# Reading a nanobody interface on a lipid A phosphoethanolamine transferase

The surface this binder covers is made mostly of β-strands, with aliphatic and aromatic side chains lying among charged and polar ones. It belongs to a lipid A phosphoethanolamine transferase from an unclassified Flavobacterium, and the sequence may represent just one domain. The binder is a 113-residue nanobody.

Target sequence: MALILIIYRRYLWFSSLEYQSSFAGSNNRNTINTTLYENLLLRYFGKNWIGADIAFRYNATLDGFQNNSYLEFGRKFTPNNMFYIHPSVAFGGQKAYNYGIEVGILTLF

Starting binder: DVQLVESGGGLVQPGGSLRLSCAASESISRFLLMAWYRQGPGEQRELVAVITRRGSTYYADSVKGRFTISRDNAKNMVYLLMSNLRPEDTAVYYCNRLPPGPWGQGTQVTVSS

The predicted pose of the binder on its target:
Amino acid sequence: MALILIIYRRYLWFSSLEYQSSFAGSNNRNTINTTLYENLLLRYFGKNWIGADIAFRYNATLDGFQNNSYLEFGRKFTPNNMFYIHPSVAFGGQKAYNYGIEVGILTLF
Amino acid sequence: DVQLVESGGGLVQPGGSLRLSCAASESISRFLLMAWYRQGPGEQRELVAVITRRGSTYYADSVKGRFTISRDNAKNMVYLLMSNLRPEDTAVYYCNRLPPGPWGQGTQVTVSS
């Protein structure tokens, strides 16, 4: 459930605290009980955008935190093509990675 | 151009339920925010529900408690489960990223007795 969503022209701030639980059909190995607190700030500048996100996730099944943070930068070159770069870091006792970077071009057909 | 393919609309009675689906030619999980919007007759397009890449959600007050946005990463789909539908929910429903990119054709939802 979101706590805050503010959209003003080219700014967006999203903040939420939420429980996530497993799907029906798997009772033992795929049970997921997590608490997620997330803050996302996104600003759009003409054809560019910048986003910053931090999340704190407690995974009750693993009894540990799986937190991460990311930045994202992107630009539309044409109405149908855009570039993005998405560096991220993870932290917490049950983190799945240390850091990452995702880079690509998205073509909108 | 990317087509965001909305589906699942139709004619329902008040109190009924529908599930809308959103698919794109590319992975929807790449967008930081996905959203459902709607536009009723003679109205401006309005935001209905938001889901973040991580799965956090936001709902407009007019639909809170009745609508549920979700996603299925395995199928690369975003859904809107609409329950306890009312005549004022009649609109063309669109999915898009937030901030919005190009709009698809949408899917018509009509709630009438």
């Amino acid at each position: 459930m979101a706590l805050i969503l503010i959209i003003y022209r080219r700014y967006l701030w999203f903040s939420s605290l939420e429980y996530q639980s497993s799907f029906a059909g798997s009772n033992n190995r795929n049970t997921i009980n997590t608490t997620l607190y997330e803050n996302l700030l996104l600003r759009y500048f003409g054809k560019n955008w910048i986003g910053a996100d931090i999340a704190f996730r407690y995974n009750a099944t693993l009894d540990g935190f799986q937190n991460n943070s990311y930045l994202e930068f992107g630009r539309k070159f044409t109405p149908n093509n855009m570039f993005y770069i998405h560096p991220s870091v993870a932290f917490g006792g049950q983190k799945a990675y240390n850091y990452g970077i995702e880079v690509g071009i998205l073509t909108l057909f | 151009d990317v087509q965001l393919v909305e589906s699942g609309g139709g004619l329902v009675q008040p109190g009924g339920s529908l599930r809308l689906s959103c698919a794109a030619s590319e992975s929807i999980s790449r967008f930081l925010l996905m959203a459902w919007y709607r536009q009723g007759p003679g109205e401006q397009r309005e935001l209905v529900a938001v889901i973040t890449r991580r799965g956090s959600t936001y709902y407009a007050d007019s639909v809170k408690g009745r609508f549920t946005i979700s996603r299925d990463n395995a199928k690369n789909m975003v859904y809107l489960l609409m329950s306890n539908l009312r005549p004022e929910d009649t609109a063309v429903y669109y999915c898009n990223r937030l901030p919005p990119g190009p709009w698809g054709q949408g899917t018509q939802v009509t709630v009438s007795s």

Every structure and binding effect here is computed, not measured. Residues are numbered sequentially along each chain, not by an antibody scheme. Each candidate carries one or more changes to the binder and is compared with the incumbent, the best design so far.

## 1. V50M

Q: Is V50M predicted to leave binding intact?

A: No, it impairs predicted binding. The binder's V50, in CDR2, only grazes target L5. With the longer methionine, the candidate has no reliable placement on the target, so contacts cannot explain the loss. The starting design remains the incumbent.

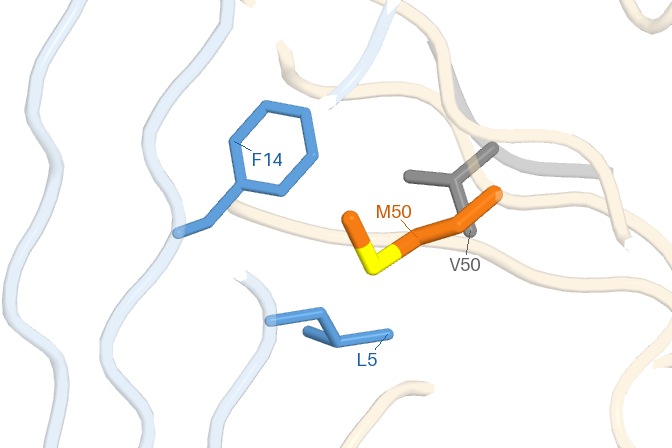
V50M beside target L5 and F14, with the old side chain gray, the new one orange and target residues blue. Each close-up shows one of several predicted models, with close polar atoms joined by dashes; the text follows the consensus of the predictions, so the two can differ.

## 2. L33T, S56T and L98A

Q: Could L33T, S56T and L98A cost the binder some of its modelled grip?

A: Yes, the predicted grip loosens. In the incumbent, L33 of CDR1 rests on target L12 and L40, and L98 of CDR3 on target I7 and L12. S56 of CDR2 touches target F14 and hydrogen-bonds to S16 and E38. Shrinking the leucines may sacrifice hydrophobic contact, but the new pose is uncertain and no change is isolated. The incumbent stays.

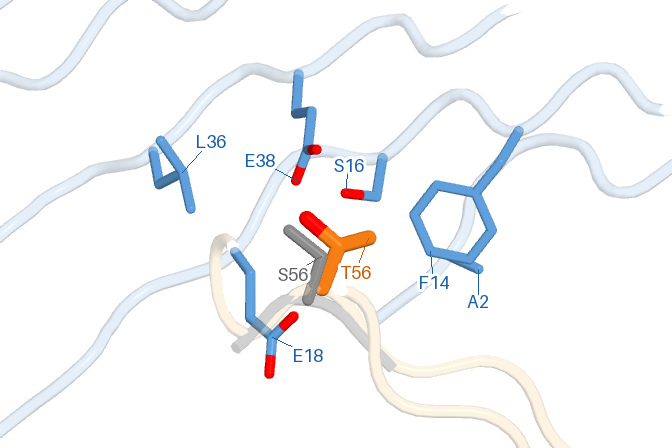
S56T, laid onto the earlier design's pose, near target F14, S16 and E38.

## 3. E26S, T52A and R54E

Q: Quick question: do E26S, T52A and R54E improve predicted binding?

A: No, the candidate is predicted to bind far worse, and is dropped. Binder E26 lies against target L106, T52 hydrogen-bonds to target E38, and R54 forms salt bridges with target E38 and D53. No dependable pose emerges afterward. Alanine lacks threonine's hydroxyl, and glutamate would face like charges, so either could contribute.

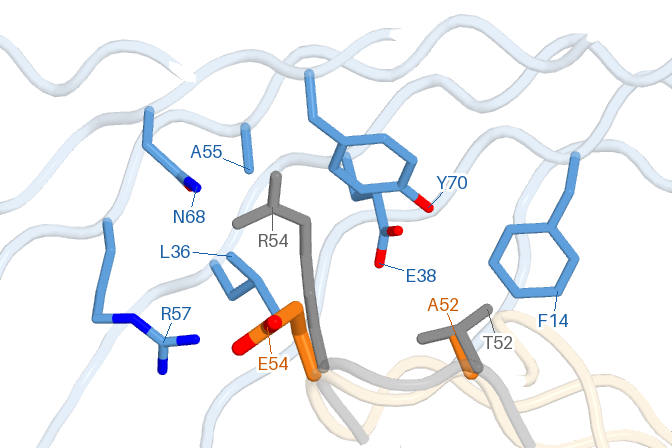
R54E and T52A, laid onto the earlier design's pose, near target F14, E38, R57 and N68.

## 4. R54N

Q: Does R54N leave modelled binding intact?

A: Yes, and it improves predicted binding. This CDR2 arginine pairs with target E38 and D53 but also sits near the target's positive R57. Asparagine hydrogen-bonds to target E38, D53 and N68, and adds a backbone hydrogen bond with R57. A neutral amide probably suits this mixed-charge site because it keeps the polar partners without the repulsion. This candidate becomes the incumbent.

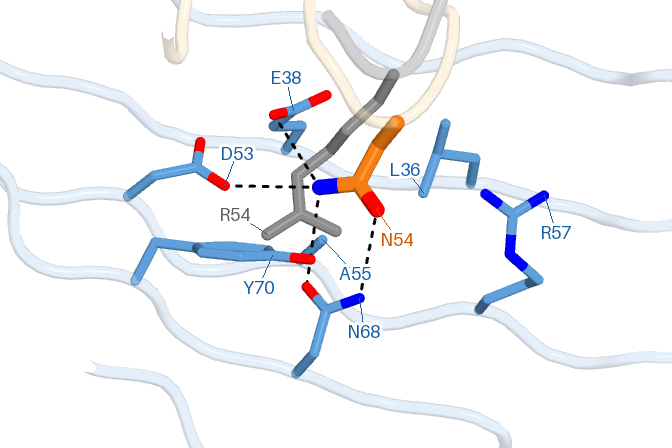
R54N among target E38, D53, R57 and N68.

## 5. T52V

Q: Could T52V weaken the binder's computed grip?

A: Yes, the predicted grip loosens sharply. The binder's T52 sits against target F14 and hydrogen-bonds to E38. Valine is nearly the same shape but has a methyl in place of the hydroxyl, which suggests that the hydrogen bond matters, although the candidate yields no trustworthy pose to confirm it. Threonine stays.

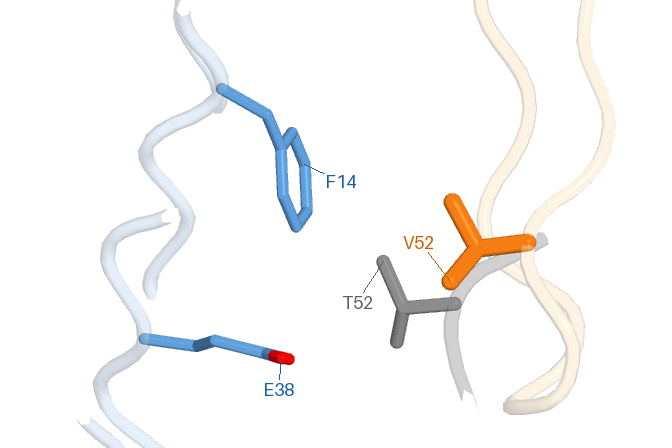
T52V beside target F14 and E38.

## 6. R53S, N54R and T57K

Q: Are R53S, N54R and T57K expected to make the binder bind better?

A: No, predicted binding is far worse. In CDR2, R53 touches target Y70 and pairs with E102, N54 holds its polar network, and T57 bonds to target A2 and E18. The new placement is unresolved. Serine cannot keep the salt bridge and N54R undoes an earlier gain, but the blame cannot be divided. The incumbent holds.

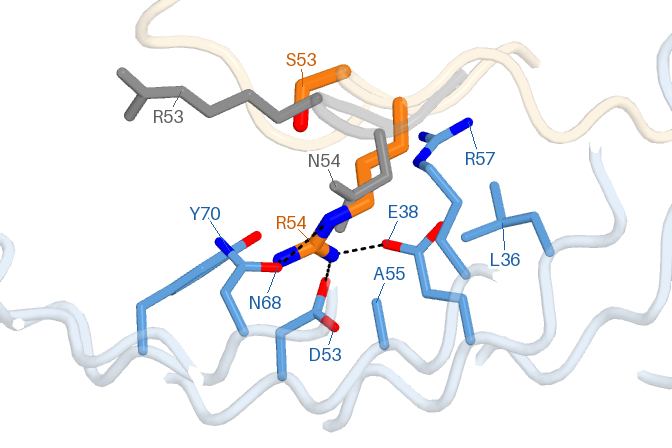
N54R and R53S near target E38, D53, R57 and Y70.

## 7. F31K

Q: Is binding predicted to survive F31K?

A: Yes, predicted binding is essentially untouched. The binder's F31, in CDR1, lies against target M82, Y84, H86 and L106, while lysine finds no lasting partner. Those ring contacts apparently contribute less than their extent suggests. With nothing gained, the incumbent keeps F31.

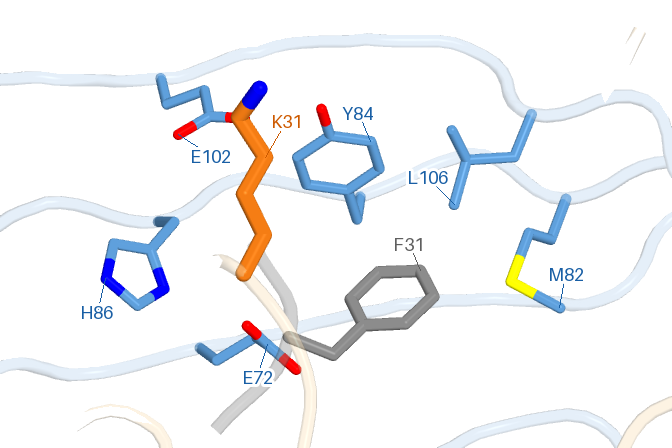
F31K near target M82, Y84, H86 and L106.

## 8. R53L, G55A and Y58K

Q: Could R53L, G55A and Y58K cost the binder some predicted grip?

A: Yes, the modelled grip loosens. All three lie in CDR2. Leucine at 53 still touches target Y70 but loses the salt bridge to E102. Lysine at 58 keeps target A2 and L5 but loses F14. Alanine at 55 gains a backbone hydrogen bond with target Q20, which seemingly cannot offset the losses. None is carried forward.

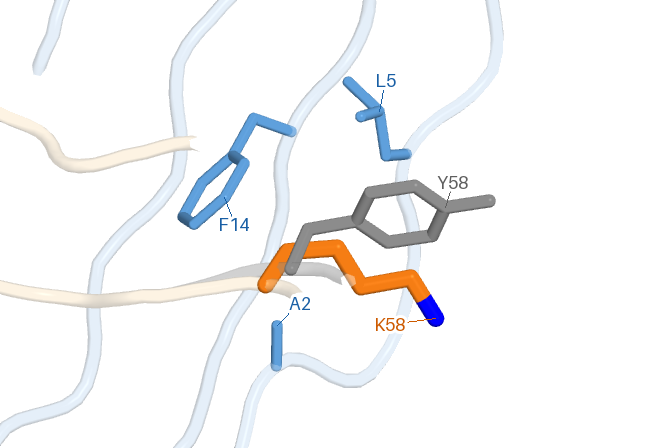
Y58K beside target A2, L5 and F14.

## 9. T57L

Q: Quick question: does T57L raise predicted binding?

A: No, predicted binding stays about the same. The binder's T57 hydrogen-bonds to target E18 and pairs backbone to backbone with target A2. Leucine gives up those bonds and simply leans on E18, so they appear dispensable here. The incumbent is unchanged.

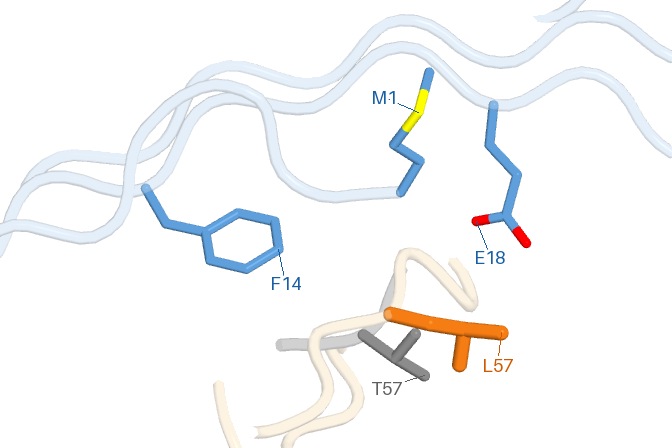
T57L near target M1, F14 and E18.

## 10. T57K, R97N and P100F

Q: Do T57K, R97N and P100F leave computed binding intact?

A: Yes, and predicted binding improves. Binder K57 keeps the backbone bonds to target A2 and E18 and adds a salt bridge with E18. In CDR3, N97 gives up arginine's contact with target W49 and M82, but also removes a positive charge near target K76. F100 trades proline's backbone bond with K76 for contact with target Y44, W49 and M82.

Elsewhere, binder R30 gains a salt bridge with target E72. Better charge matching and aromatic contact could both help, though no change is isolated. All three enter the new incumbent.

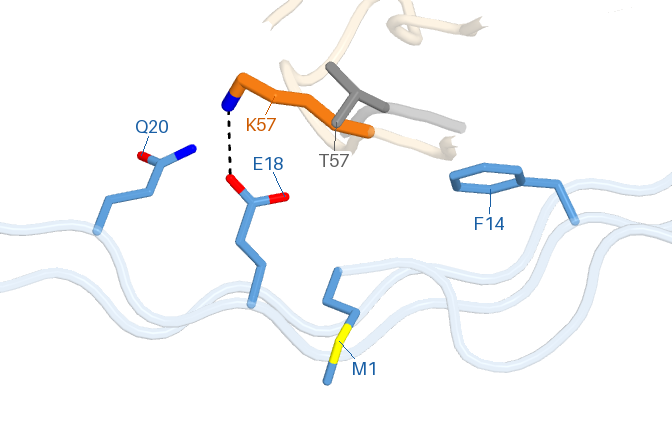
T57K near target F14, E18 and Q20.

## 11. R30S, N54R and K57T

Q: Could R30S, N54R and K57T loosen the modelled grip?

A: Yes, the predicted grip is much weaker. In CDR1, serine at 30 hardly reaches target E72 and Y84, where arginine makes a salt bridge and lies against the ring. Threonine at 57 loses the salt bridge to target E18. Arginine at 54 regains salt bridges to target E38 and D53 but loses the backbone bond with target R57. The pose also shifts, so the cost may be shared. The incumbent stays.

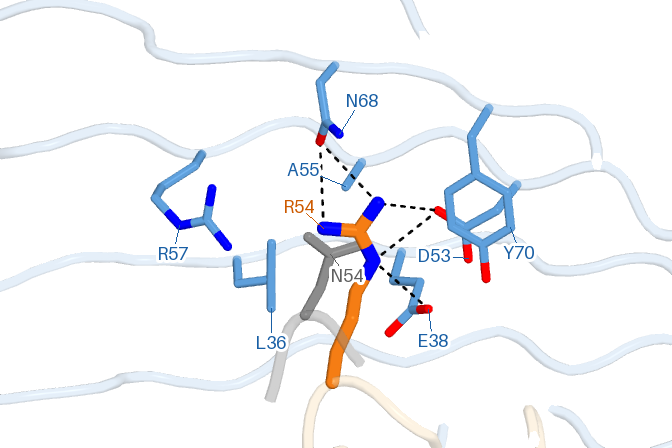
N54R among target E38, D53, R57 and N68.

## 12. R30I, L33F and T52I

Q: Do R30I, L33F and T52I give better predicted binding?

A: No, predicted binding falls steeply, with no credible pose. Isoleucine can replace neither R30's salt bridge to target E72 nor T52's hydrogen bond to target E38, and phenylalanine adds bulk where L33 meets target L40. The result fits the loss seen with T52V, but the other changes may contribute. The candidate is set aside.

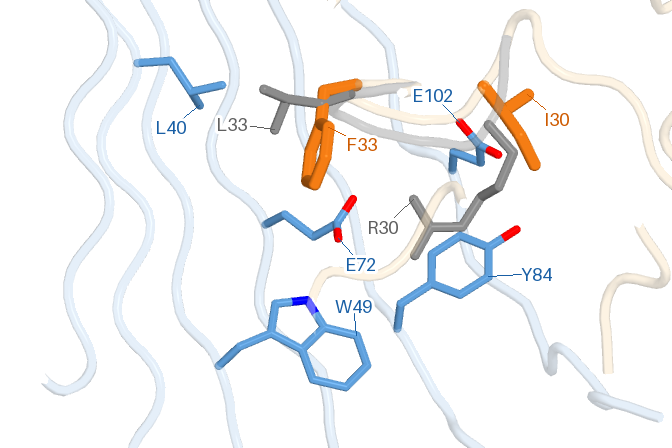
R30I and L33F, laid onto the earlier design's pose, near target L40, E72 and Y84.

## 13. P99L

Q: Is P99L expected to leave binding intact?

A: No, it impairs predicted binding. The binder's P99, in CDR3, nestles against target L42, Y44 and W49 and makes a backbone hydrogen bond with Y44. Leucine keeps the aromatic contacts but loses L42 and that bond, while binder R30 switches from target E72 to E102. Proline's rigidity may hold the loop in a useful shape, and it stays.

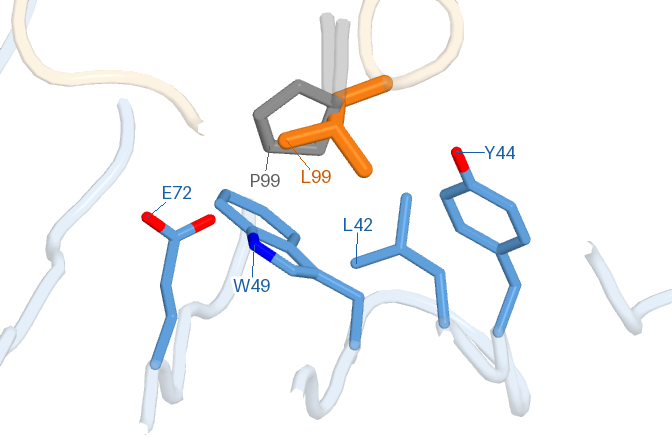
P99L beside target L42, Y44 and W49.

## 14. T52R, R53Y and K57R

Q: Could T52R, R53Y and K57R cost the binder some computed grip?

A: Yes, the predicted grip loosens greatly. Arginine at 52 puts a long side chain where threonine fits against target F14 and E38. Tyrosine at 53 lacks the charge to pair with target E102, while arginine at 57 keeps a positive charge for target E18. Crowding and a lost salt bridge are plausible causes, but the pose is too uncertain to tell. The incumbent stands.

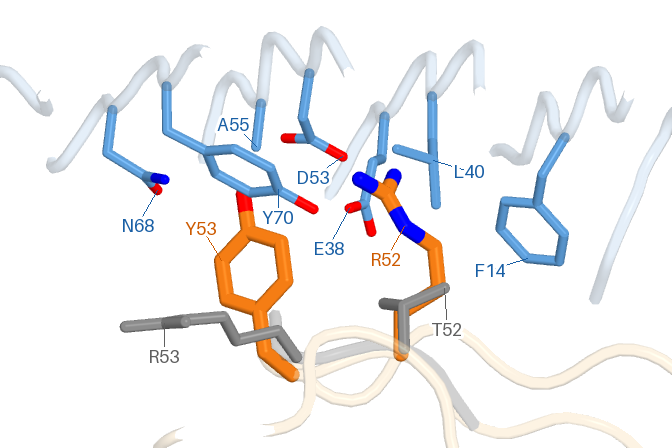
R53Y and T52R, laid onto the earlier design's pose, near target F14, E38 and Y70.

## 15. N54I

Q: Quick question: does N54I make predicted binding stronger?

A: No, the candidate is predicted to bind worse. Isoleucine touches target L36 and E38 and keeps the backbone bond with target R57, but loses the hydrogen bonds to E38, D53 and N68. Neutrality alone is apparently not enough, and the site seems to reward polar groups. Asparagine stays.

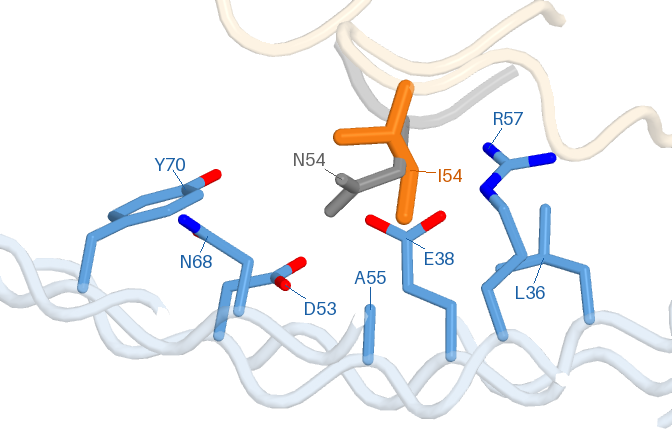
N54I among target L36, E38, D53 and N68.

## 16. S29E, V50M and L98F

Q: Do S29E, V50M and L98F leave modelled binding intact?

A: Yes, and they improve predicted binding. Binder L98 only brushes target L12 and Y44, whereas phenylalanine settles against L42, Y44 and W49. Binder M50 reaches target F14, and position 29 in CDR1 makes no stable contact before or after. Binder L32 and L33 also gain contact with target L42.

Fuller hydrophobic packing is a likely explanation. V50M lowers predicted binding on its own in the starting design, so its effect may depend on context, or the other changes may outweigh it. This candidate becomes the incumbent.

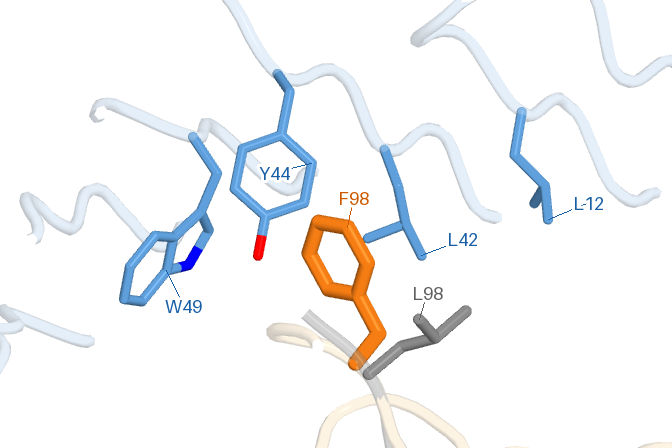
L98F near target L12, L42, Y44 and W49.

## 17. S56L, F98I and P102F

Q: Could S56L, F98I and P102F reduce the predicted grip?

A: Yes, the modelled grip loosens a great deal. Leucine at 56 spreads over target F14, S16, E18, L36 and E38 but loses serine's hydrogen bond to E38. Isoleucine at 98 loses target L42 and W49 and scarcely reaches Y44. In CDR3, phenylalanine at 102 keeps target L108 and swaps F109 for M82. Covering an acid with a nonpolar group and vacating the aromatic patch could both hurt. The incumbent stays.

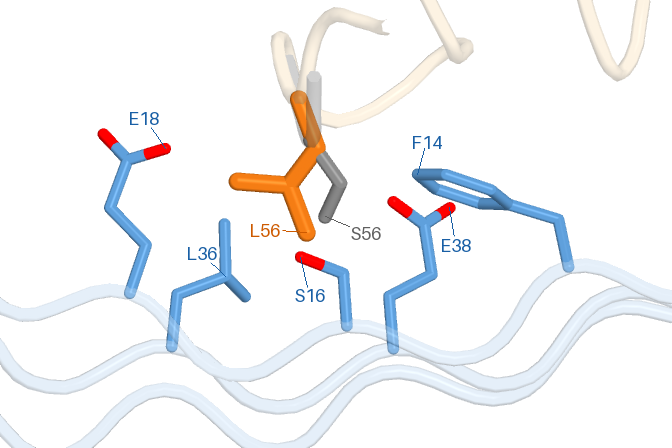
S56L near target F14, S16, E18, L36 and E38.

## The resulting design

Candidate 16 is the best overall, and is predicted to bind far better than the start, with a confidently modelled interface. It carries S29E, V50M, R54N, T57K, R97N, L98F and P100F.

Final binder: DVQLVESGGGLVQPGGSLRLSCAASESIERFLLMAWYRQGPGEQRELVAMITRNGSKYYADSVKGRFTISRDNAKNMVYLLMSNLRPEDTAVYYCNNFPFGPWGQGTQVTVSS

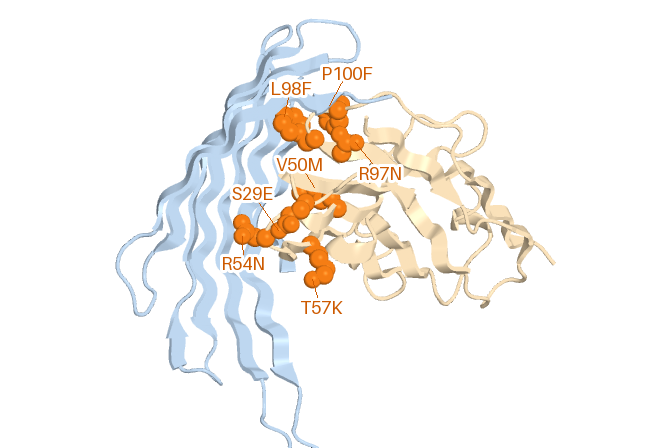
The whole final complex, with the target pale blue, the binder pale orange and side chains that differ from the start as orange spheres.

## What this target wants

The predictions favor compact, polar CDR2 side chains around target E38. Single changes give the clearest support to threonine at binder position 52 and to asparagine at 54, which outdoes both arginine and isoleucine. Serine at 56 fits the same pattern, though it is only changed alongside other positions.

On the target's L42, Y44 and W49 patch, the predictions favor proline at binder 99 and, on evidence from grouped changes, phenylalanine at 98 and 100. Grouped changes also support positive charges at binder 30, 53 and 57, facing target E72, E102 and E18, and tyrosine at 58 against target F14. Position 31 tolerates lysine, and 57 tolerates leucine.

The modelled results argue against nonpolar replacements for the side chains that hydrogen-bond to target E38, against shrinking the CDR3 aromatic contact, and probably against positive charge close to target R57 or K76.